The target is a DUF5753 domain-containing protein from Streptomycetaceae, and the sequence used here may be just one domain of it.

Target sequence: MDRGRSLEELERDRWQAPLPDATYLIATAHALRSRPVGSLTVENLRLLIGQDIGLPVLLPLAVEVLRDNPLAEGDMYEGDLLRVVLTRNPAVWSTCPELARQLTFIVGGLSGLSSDLRSTVERFVGAVQNS

The binder is a nanobody of 124 residues, starting from this sequence: QVKLEESGGGLVQAGGSLRLSCAASERIPDHYIMAWFRQAPGAEREFVAVIGLKKDKTYYADSVKGRFTISRDNAKVTVYLQMNNLKREDTAVYFCAVKSGDIYDSGEDDADYWGQGTQVTVSS

Predicted starting complex, target first:
């Protein structure tokens, strides 16, 4: 994948400009689709993935970030990128089983998680194993 | 079951200030956020402000930005809304909510818990 390209370029899909009254979330998502994917920060990934935007391109990038730091933090809390990735619709993982295996390995090495994040991990692992 | 109690509403003259409080009955997990919504008579409920429970990240509706400040008590599960330079258009019932999801999502559909509301009336 060419990380110098934007989601807009990689998906070959140019969105119309957002409406003048667009919320911050919508306006930001539109703007981020025009940036090189290699320049997207942890927070940019958290926001876009949480909205199911660009998953075929962004999930591999997020897994790479999570391999280096499983508890990478965007704007909300420690581990917010991991949580948004692990809570995608389970059907996503049937289209990218290698990423699901990598995520399972990453979370299997974690200890000392908050009860909320531990519950999220357990649900993810269960969903992937049952697919 | 989390219960939310709003307080601090009342009648105030235009240009005045009020401080609303919302106290939760128990600790709320860090992945949730707390928000204020308001509903004027005959109108749909609208987003006002939100704050993250782990980080002090905030987000405001354009109509209140610069006049309202959301904050929280780090030692307690209490969220405040300081409302300054109040206008007649701010008259509404103000609701506290606990939401899951993105801090930048201003919708109410992911709100898990709601308070009963507190009335704010701004007179001319």
């Amino acid at each position: 994948m060419d990380r110098g390209r934007s989601l807009e370029e990689l998906e070959r899909d140019r969105w119309q400009a957002p409406l003048p009254d667009a919320t911050y979330l919508i306006a930001t998502a539109h703007a981020l689709r025009s940036r090189p994917v290699g320049s997207l920060t942890v927070e940019n990934l958290r926001l876009l993935i949480g909205q199911d935007i660009g998953l075929p391109v962004l999930l591999p990038l997020a897994v790479e970030v999570l391999r280096d730091n499983p508890l990478a933090e965007g704007d909300m809390y420690e581990g917010d990128l991991l949580r948004v990735v692990l809570t995608r619709n389970p059907a996503v993982w049937s289209t990218c089983p290698e990423l699901a295996r990598q995520l399972t390995f990453i979370v299997g090495g974690l200890s000392g998680l908050s009860s909320d994040l531990r519950s999220t991990v357990e649900r993810f692992v269960g969903a992937v194993q049952n697919s | 079951q989390v219960k939310l109690e709003e307080s601090g509403g009342g009648l105030v003259q235009a240009g005045g200030s009020l401080r609303l409080s919302c106290a939760a009955s128990e600790r709320i997990p860090d992945h949730y956020i707390m928000a204020w919504f308001r509903q004027a008579p005959g109108a749909e409920r609208e987003f006002v402000a939100v704050i993250g429970l782990k980080k002090d990240k905030t987000y405001y509706a354009d109509s209140v930005k610069g006049r309202f400040t959301i904050s929280r008590d780090n030692a307690k599960v209490t969220v405040y809304l300081q409302m300054n330079n109040l206008k007649r258009e701010d008259t509404a019932v103000y609701f506290c909510a606990v939401k899951s999801g993105d801090i930048y999502d201003s919708g109410e559909d992911d709100a898990d818990y709601w308070g009963q509301g507190t009335q704010v009336t701004v007179s001319s």

The site on the target combines helical residues (Tyr24, Leu25, Glu43, Arg46, Leu47, Gln51, Arg83 and Asp116) with loop residues (Thr23 and the stretch from Glu73 to Tyr77). Numbering is sequential along each chain and follows no antibody scheme.

All structures and outcomes here are computed predictions, untested by experiment. Each mutant is built from the reference, the best design so far, and compared with it. Substitutions are always in the binder.

Ile103 in the binder's CDR3 rests against the target's Met76. What happens with I103P?

Result: The predicted effect is strongly negative, and the mutant cannot be placed reliably on the target. Proline restricts the backbone and removes an amide hydrogen, which this version of the loop may not accommodate.

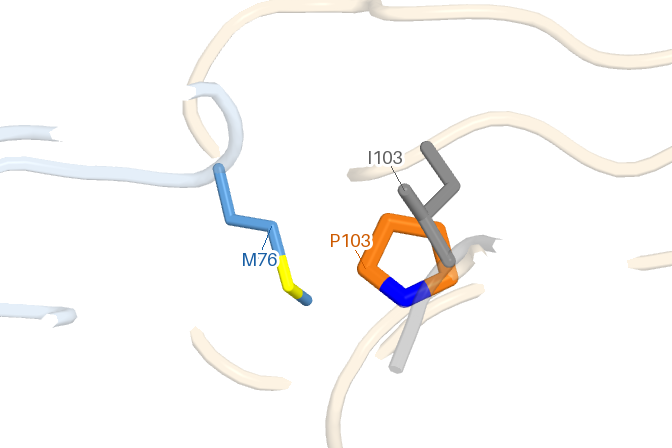
I103P near target Met76, overlaid on the reference pose, with the old side chain gray, the new one orange and target residues blue. Throughout, dashed lines are the polar contacts of just the one model drawn; the text goes by what most predictions agree on, which may be fewer bonds.

The binder's Pro29 in CDR1 grazes target Asp116, while its Ile103 lies on Met76. How does P29T/I103V fare?

Result: It ranks far worse, with no dependable binding mode. Valine offers Met76 less nonpolar surface and threonine may loosen CDR1, but the two effects cannot be separated.

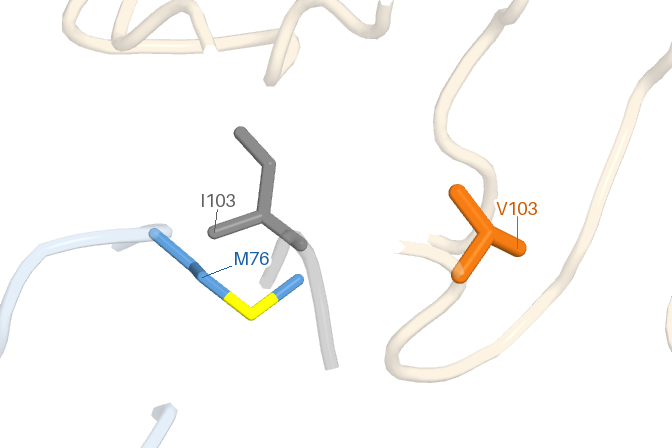
I103V beside target Met76, overlaid on the reference pose.

In CDR2, Lys54 leans on the target's Tyr77, and in CDR3, Gly101 brushes its Met76. What does K54R/G101Q do?

Result: The pair is predicted to be highly deleterious, leaving the complex uncertain. Arginine preserves the charge but is bulkier, and glutamine adds a side chain where there may be little room.

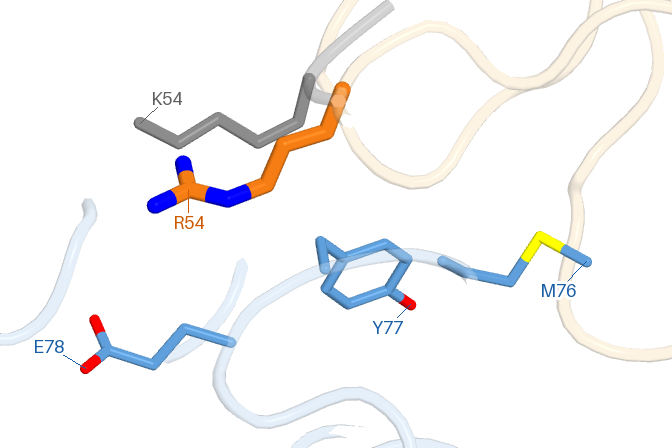
K54R with target Met76, Tyr77 and Glu78.

The binder's Lys55 lies along target Glu73, Asp75 and Met76, forming a salt bridge to Glu73 and a hydrogen bond to the Gly74 backbone. Its Lys57 pairs with target Asp75, Asp102 with Arg46, and Ile103 touches Met76. What follows from K55R/K57R/D102F/I103P?

Result: The calculation strongly disfavors this mutant and settles on no clear pose. Phenylalanine cannot form the salt bridge to Arg46, although I103P was already damaging alone, so little can be concluded about the arginines.

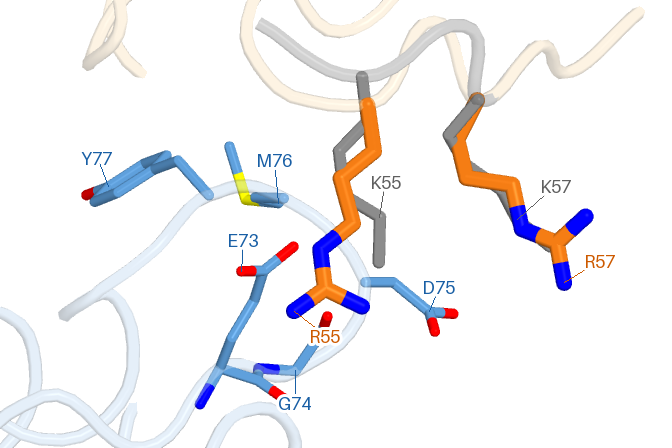
K55R/K57R along target Glu73 to Tyr77, overlaid on the reference pose.

Ile33 in CDR1 just reaches the target's Met76, and Asp105 in CDR3 sits against its Leu25. Lys55 and Asp102 bridge to target Glu73 and Arg46. Does I33R/K55H/D102K/D105E help or hurt?

Result: It is expected to hurt badly, and no trustworthy pose emerges. Both salt bridges are plausibly at risk, since histidine is shorter than lysine and mostly neutral, while a lysine at 102 would face the like charge of Arg46.

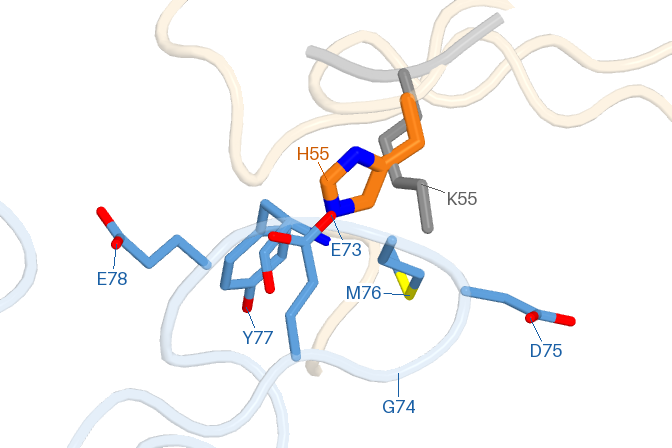
K55H near target Glu73 to Glu78, overlaid on the reference pose.

His31 in CDR1 contacts the target's Tyr77, Arg83 and Asp116, and hydrogen bonds to Arg83. What is the effect of H31L?

Result: The mutant ranks worse, and its placement is uncertain. Leucine's side chain cannot hydrogen bond, so this partly charged patch probably suits the polar histidine ring better.

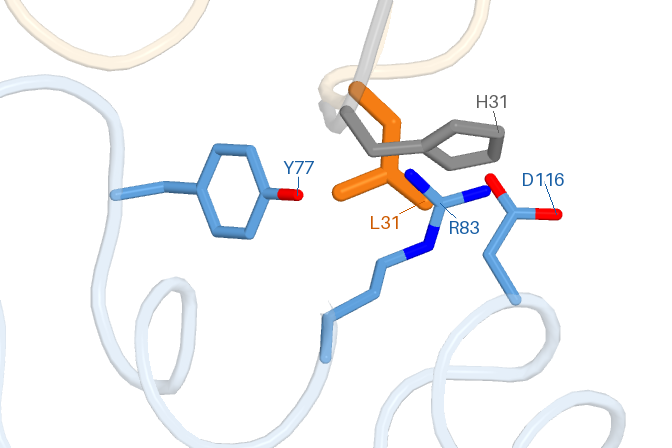
H31L with target Tyr77, Arg83 and Asp116.

Binder residues Pro29 and Gly101 lightly touch target Asp116 and Met76, respectively, while Lys55 engages the Glu73 loop and Asp105 meets Leu25. Where does P29A/K55R/G101R/D105G rank?

Result: It ranks far worse, without a credible pose. As with glutamine earlier, a long side chain at 101 may crowd the interface, though any of the substitutions could be responsible.

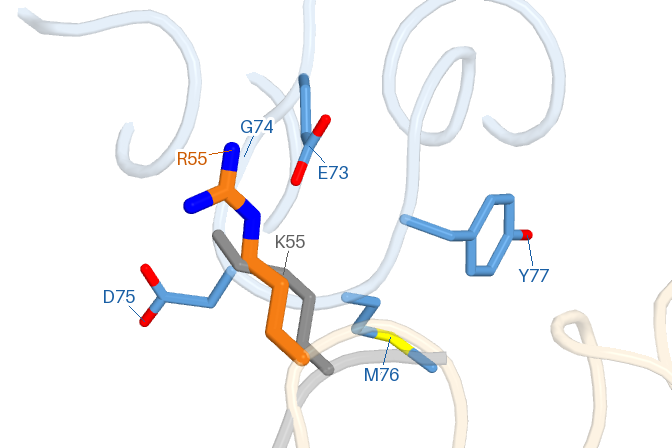
K55R beside target Glu73 to Tyr77, overlaid on the reference pose.

The binder's Ile33 makes only glancing contact with target Met76. What does I33F do on its own?

Result: The substitution is predicted to be beneficial, and this mutant becomes the reference. Phe33 sits firmly against Met76, while the binder's Lys55 loses some contact with target Glu73. The larger ring probably fills space that isoleucine left open, and aromatic rings pair well with methionine's sulfur.

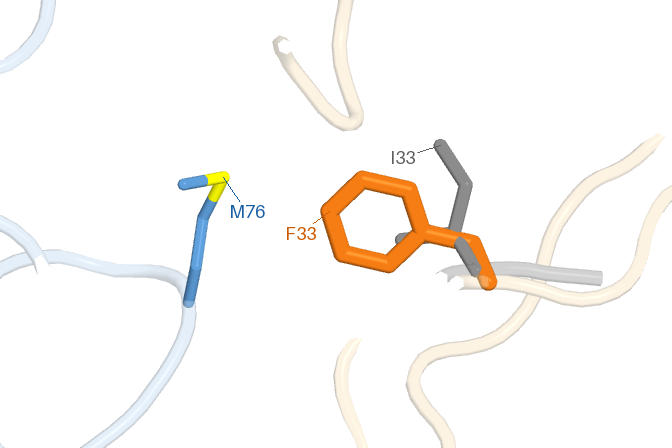
I33F next to target Met76.

Tyr104 in CDR3 lies against the target's Tyr24, Leu25 and Asp75, with a hydrogen bond to Asp75. Its neighbor Asp105 also touches Leu25. How is Y104F/D105S judged?

Result: The pair is heavily disfavored by the calculation, which finds no reliable complex. Losing the tyrosine hydroxyl or the aspartate's charge could matter, and this mutant does not tell them apart.

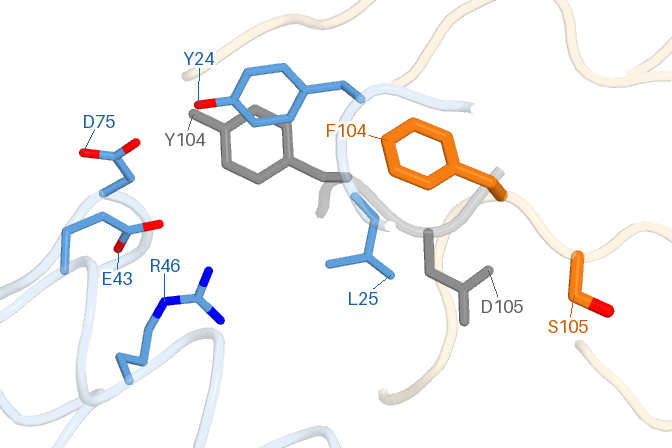
Y104F/D105S with target Tyr24, Leu25, Glu43, Arg46 and Asp75, overlaid on the reference pose.

In CDR1, Asp30 skims target Tyr77 and Asp116, and Phe33 covers Met76. In CDR3, Asp102 pairs with Arg46, and Tyr104 meets Tyr24, Leu25 and Asp75. What comes of D30W/F33L/D102S/Y104W?

Result: The predicted effect is sharply negative, with no well-defined pose. The mutant gives up the ring at 33 and the acid at 102 while adding bulky tryptophans, so several causes are plausible.

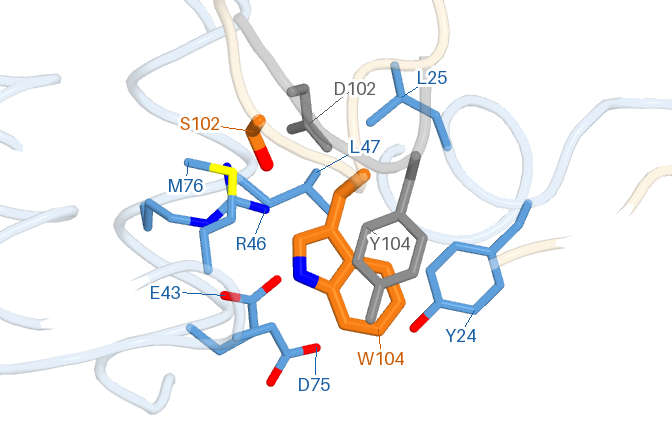
Y104W/D102S near target Tyr24, Leu25, Arg46 and Asp75, overlaid on the reference pose.

The binder's Tyr104 touches both the acidic Asp75 and the largely nonpolar Tyr24 and Leu25 of the target. What happens with Y104R?

Result: It is predicted to be very deleterious, and the binding mode is unresolved. Arginine could in principle pair with Asp75, but it probably replaces the ring poorly against Tyr24 and Leu25 and brings positive charge near Arg46.

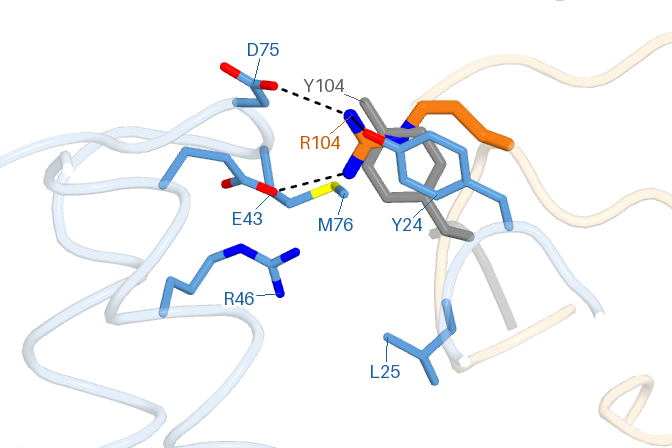
Y104R among target Tyr24, Leu25, Arg46 and Asp75, overlaid on the reference pose.

Ile103 still rests on the target's Met76, which the binder's Phe33 now also contacts. How does I103P fare in this setting?

Result: It ranks worse, though this time a pose holds and Pro103 stays against Met76. The binder's Tyr104 loses its contact and hydrogen bond with Asp75 and meets Met76, as does Lys57, while Lys54 gains contact with Tyr77. Proline seems to shift its neighbor without enough compensation.

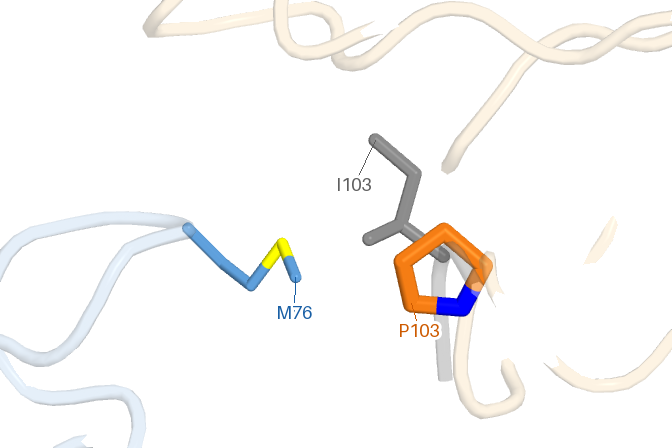
I103P beside target Met76.

Gly52 in CDR2 has no lasting target contact. In CDR3, Asp102 bridges to target Arg46, Ile103 lies on Met76, and Ser106 grazes Thr23. What is the outcome of G52A/D102E/I103P/S106E?

Result: The calculation strongly favors this mutant, which becomes the reference. Glu102 keeps the Arg46 salt bridge and also reaches Leu25, Glu106 settles against Thr23, Pro103 stays on Met76, and Ala52 lightly touches it.

Elsewhere in the binder, Tyr104 trades Asp75 for Leu47, Lys55 regains contact with Glu73, Lys57 meets Met76, and Pro29 slips off Asp116. The longer glutamates may suit a loop reshaped by proline, but no single substitution can take the credit. A substitution that hurts alone can evidently belong to a favorable combination, and Tyr104's hydrogen bond to Asp75 is dispensable here.

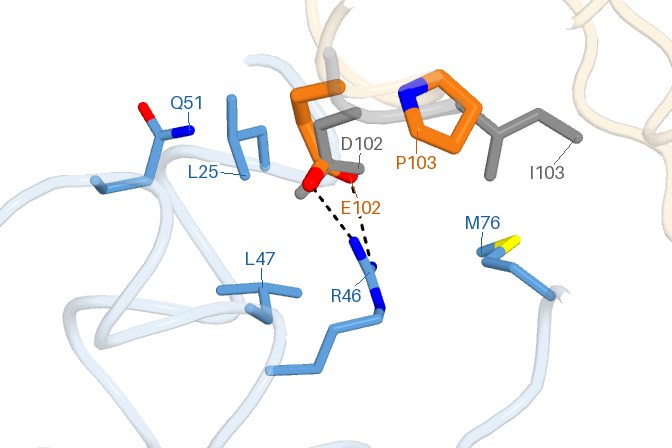
D102E/I103P with target Leu25, Arg46, Leu47, Gln51 and Met76.

Asp56 sits between the binder's Lys55 and Lys57 but makes no steady contact with the target. Does D56G matter?

Result: It is predicted to be neutral and is not carried forward. Gly56 also stays clear of the target. The binder's Pro29 gains contact with Asp116 and Lys55 with Tyr77, while Lys57 loses some with Asp75. The side chain at 56 appears to contribute little.

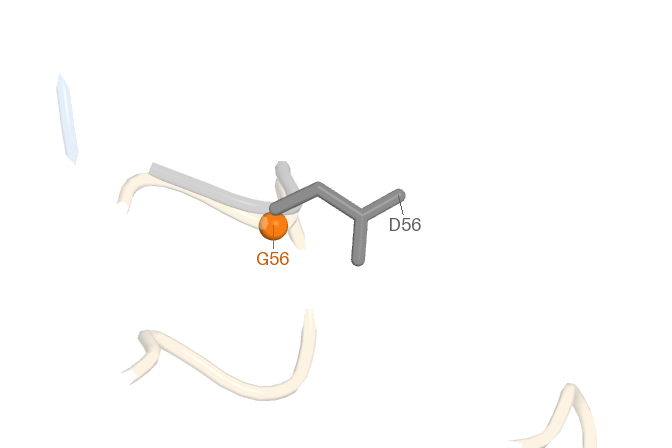
D56G, with no target residue close enough to be drawn.

The binder's Tyr104 now nestles among target Tyr24, Leu25, Leu47 and Met76, and Glu106 lies against Thr23. What does Y104N/E106L do?

Result: The pair is expected to hurt greatly, and no convincing pose remains. Small, polar asparagine would leave much of that nonpolar patch uncovered, although the leucine may share the blame.

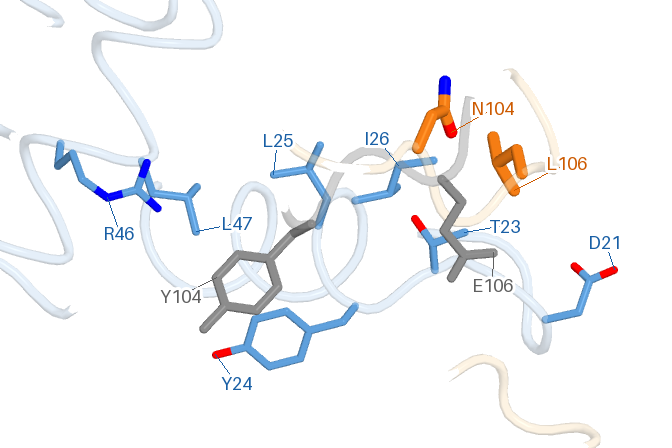
Y104N/E106L near target Thr23, Tyr24, Leu25 and Leu47, overlaid on the reference pose.

Neither Ile28 in CDR1 nor Ala111 in CDR3 keeps a contact with the target. How does I28L/A111V compare?

Result: The predicted effect is positive, making this the new reference. Both new residues remain off the target, while the binder's Pro29 gains contact with Asp116 and His31 loses some. These contacts do not explain the gain, which might come from how the loops are supported.

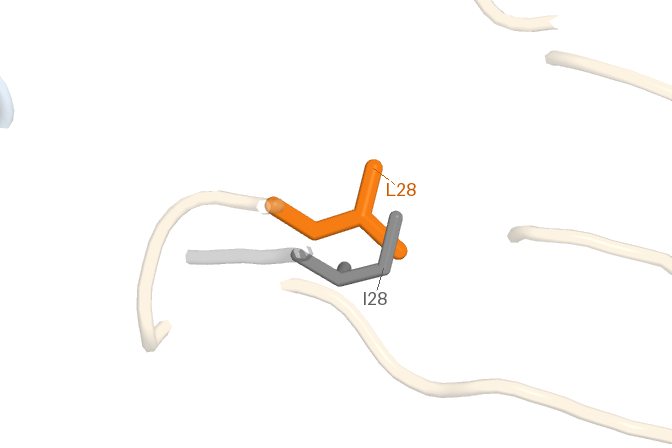
I28L, with no target residue near enough to appear.

At this stage the binder's Asp105 only brushes target Leu25, and Glu106 rests on Thr23. What is the effect of D105V/E106D?

Result: The mutant ranks worse, so the reference stays. Val105 gets no better hold on Leu25, and the shorter Asp106 only just reaches Thr23. The binder's His31 gains contact with Asp116 but loses a hydrogen bond to it. Reduced reach at 106 is a plausible cause, though it is not tested alone.

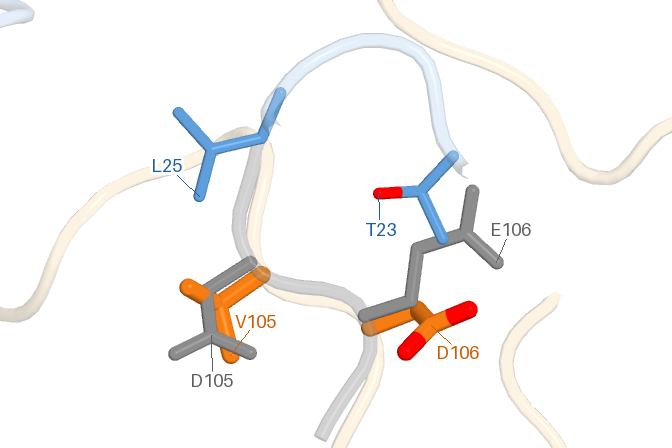
E106D/D105V beside target Thr23 and Leu25.

The best design overall carries I28L/I33F/G52A/D102E/I103P/S106E/A111V. It ranks far better than the start, and its interface is predicted with confidence.

Final sequence: QVKLEESGGGLVQAGGSLRLSCAASERLPDHYFMAWFRQAPGAEREFVAVIALKKDKTYYADSVKGRFTISRDNAKVTVYLQMNNLKREDTAVYFCAVKSGEPYDEGEDDVDYWGQGTQVTVSS

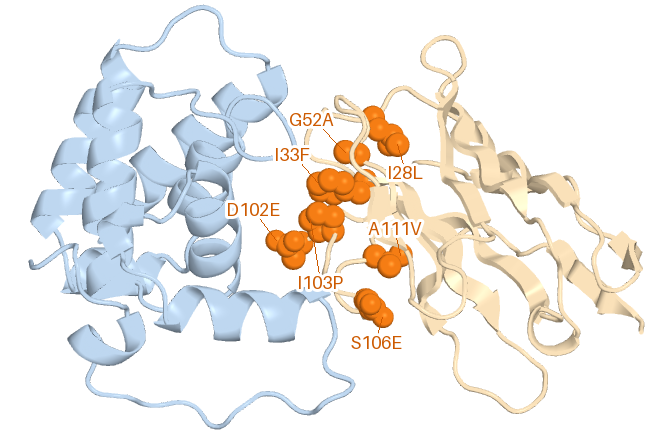
The whole final complex, with the target pale blue, the binder pale orange and side chains that differ from the start as orange spheres.

The predictions favor a binder that surrounds the target's Met76 with nonpolar surface. An aromatic ring at binder position 33 is the clearest single gain, and Pro103 is favored only in the company of Ala52, Glu102 and Glu106. Tyr104 covers the target's Tyr24, Leu25, Leu47 and Met76, with the binder's Tyr59 also against Tyr24.

Around this center, the modelled interface relies on complementary polar groups. Binder Lys55 and Lys57 pair with target Glu73 and Asp75, an acid at 102 pairs with Arg46, and His31 hydrogen bonds to Arg83 and Asp116 beside Tyr77. Glutamate at 106 is long enough to reach Thr23.

The calculations argue against leucine at 31, arginine at 104 and proline at 103 introduced alone. They also disfavor every mutant that otherwise replaces Tyr104, changes Lys55, removes the acid at 102 or puts a long side chain at 101, though those warnings are less certain because each comes from combined substitutions.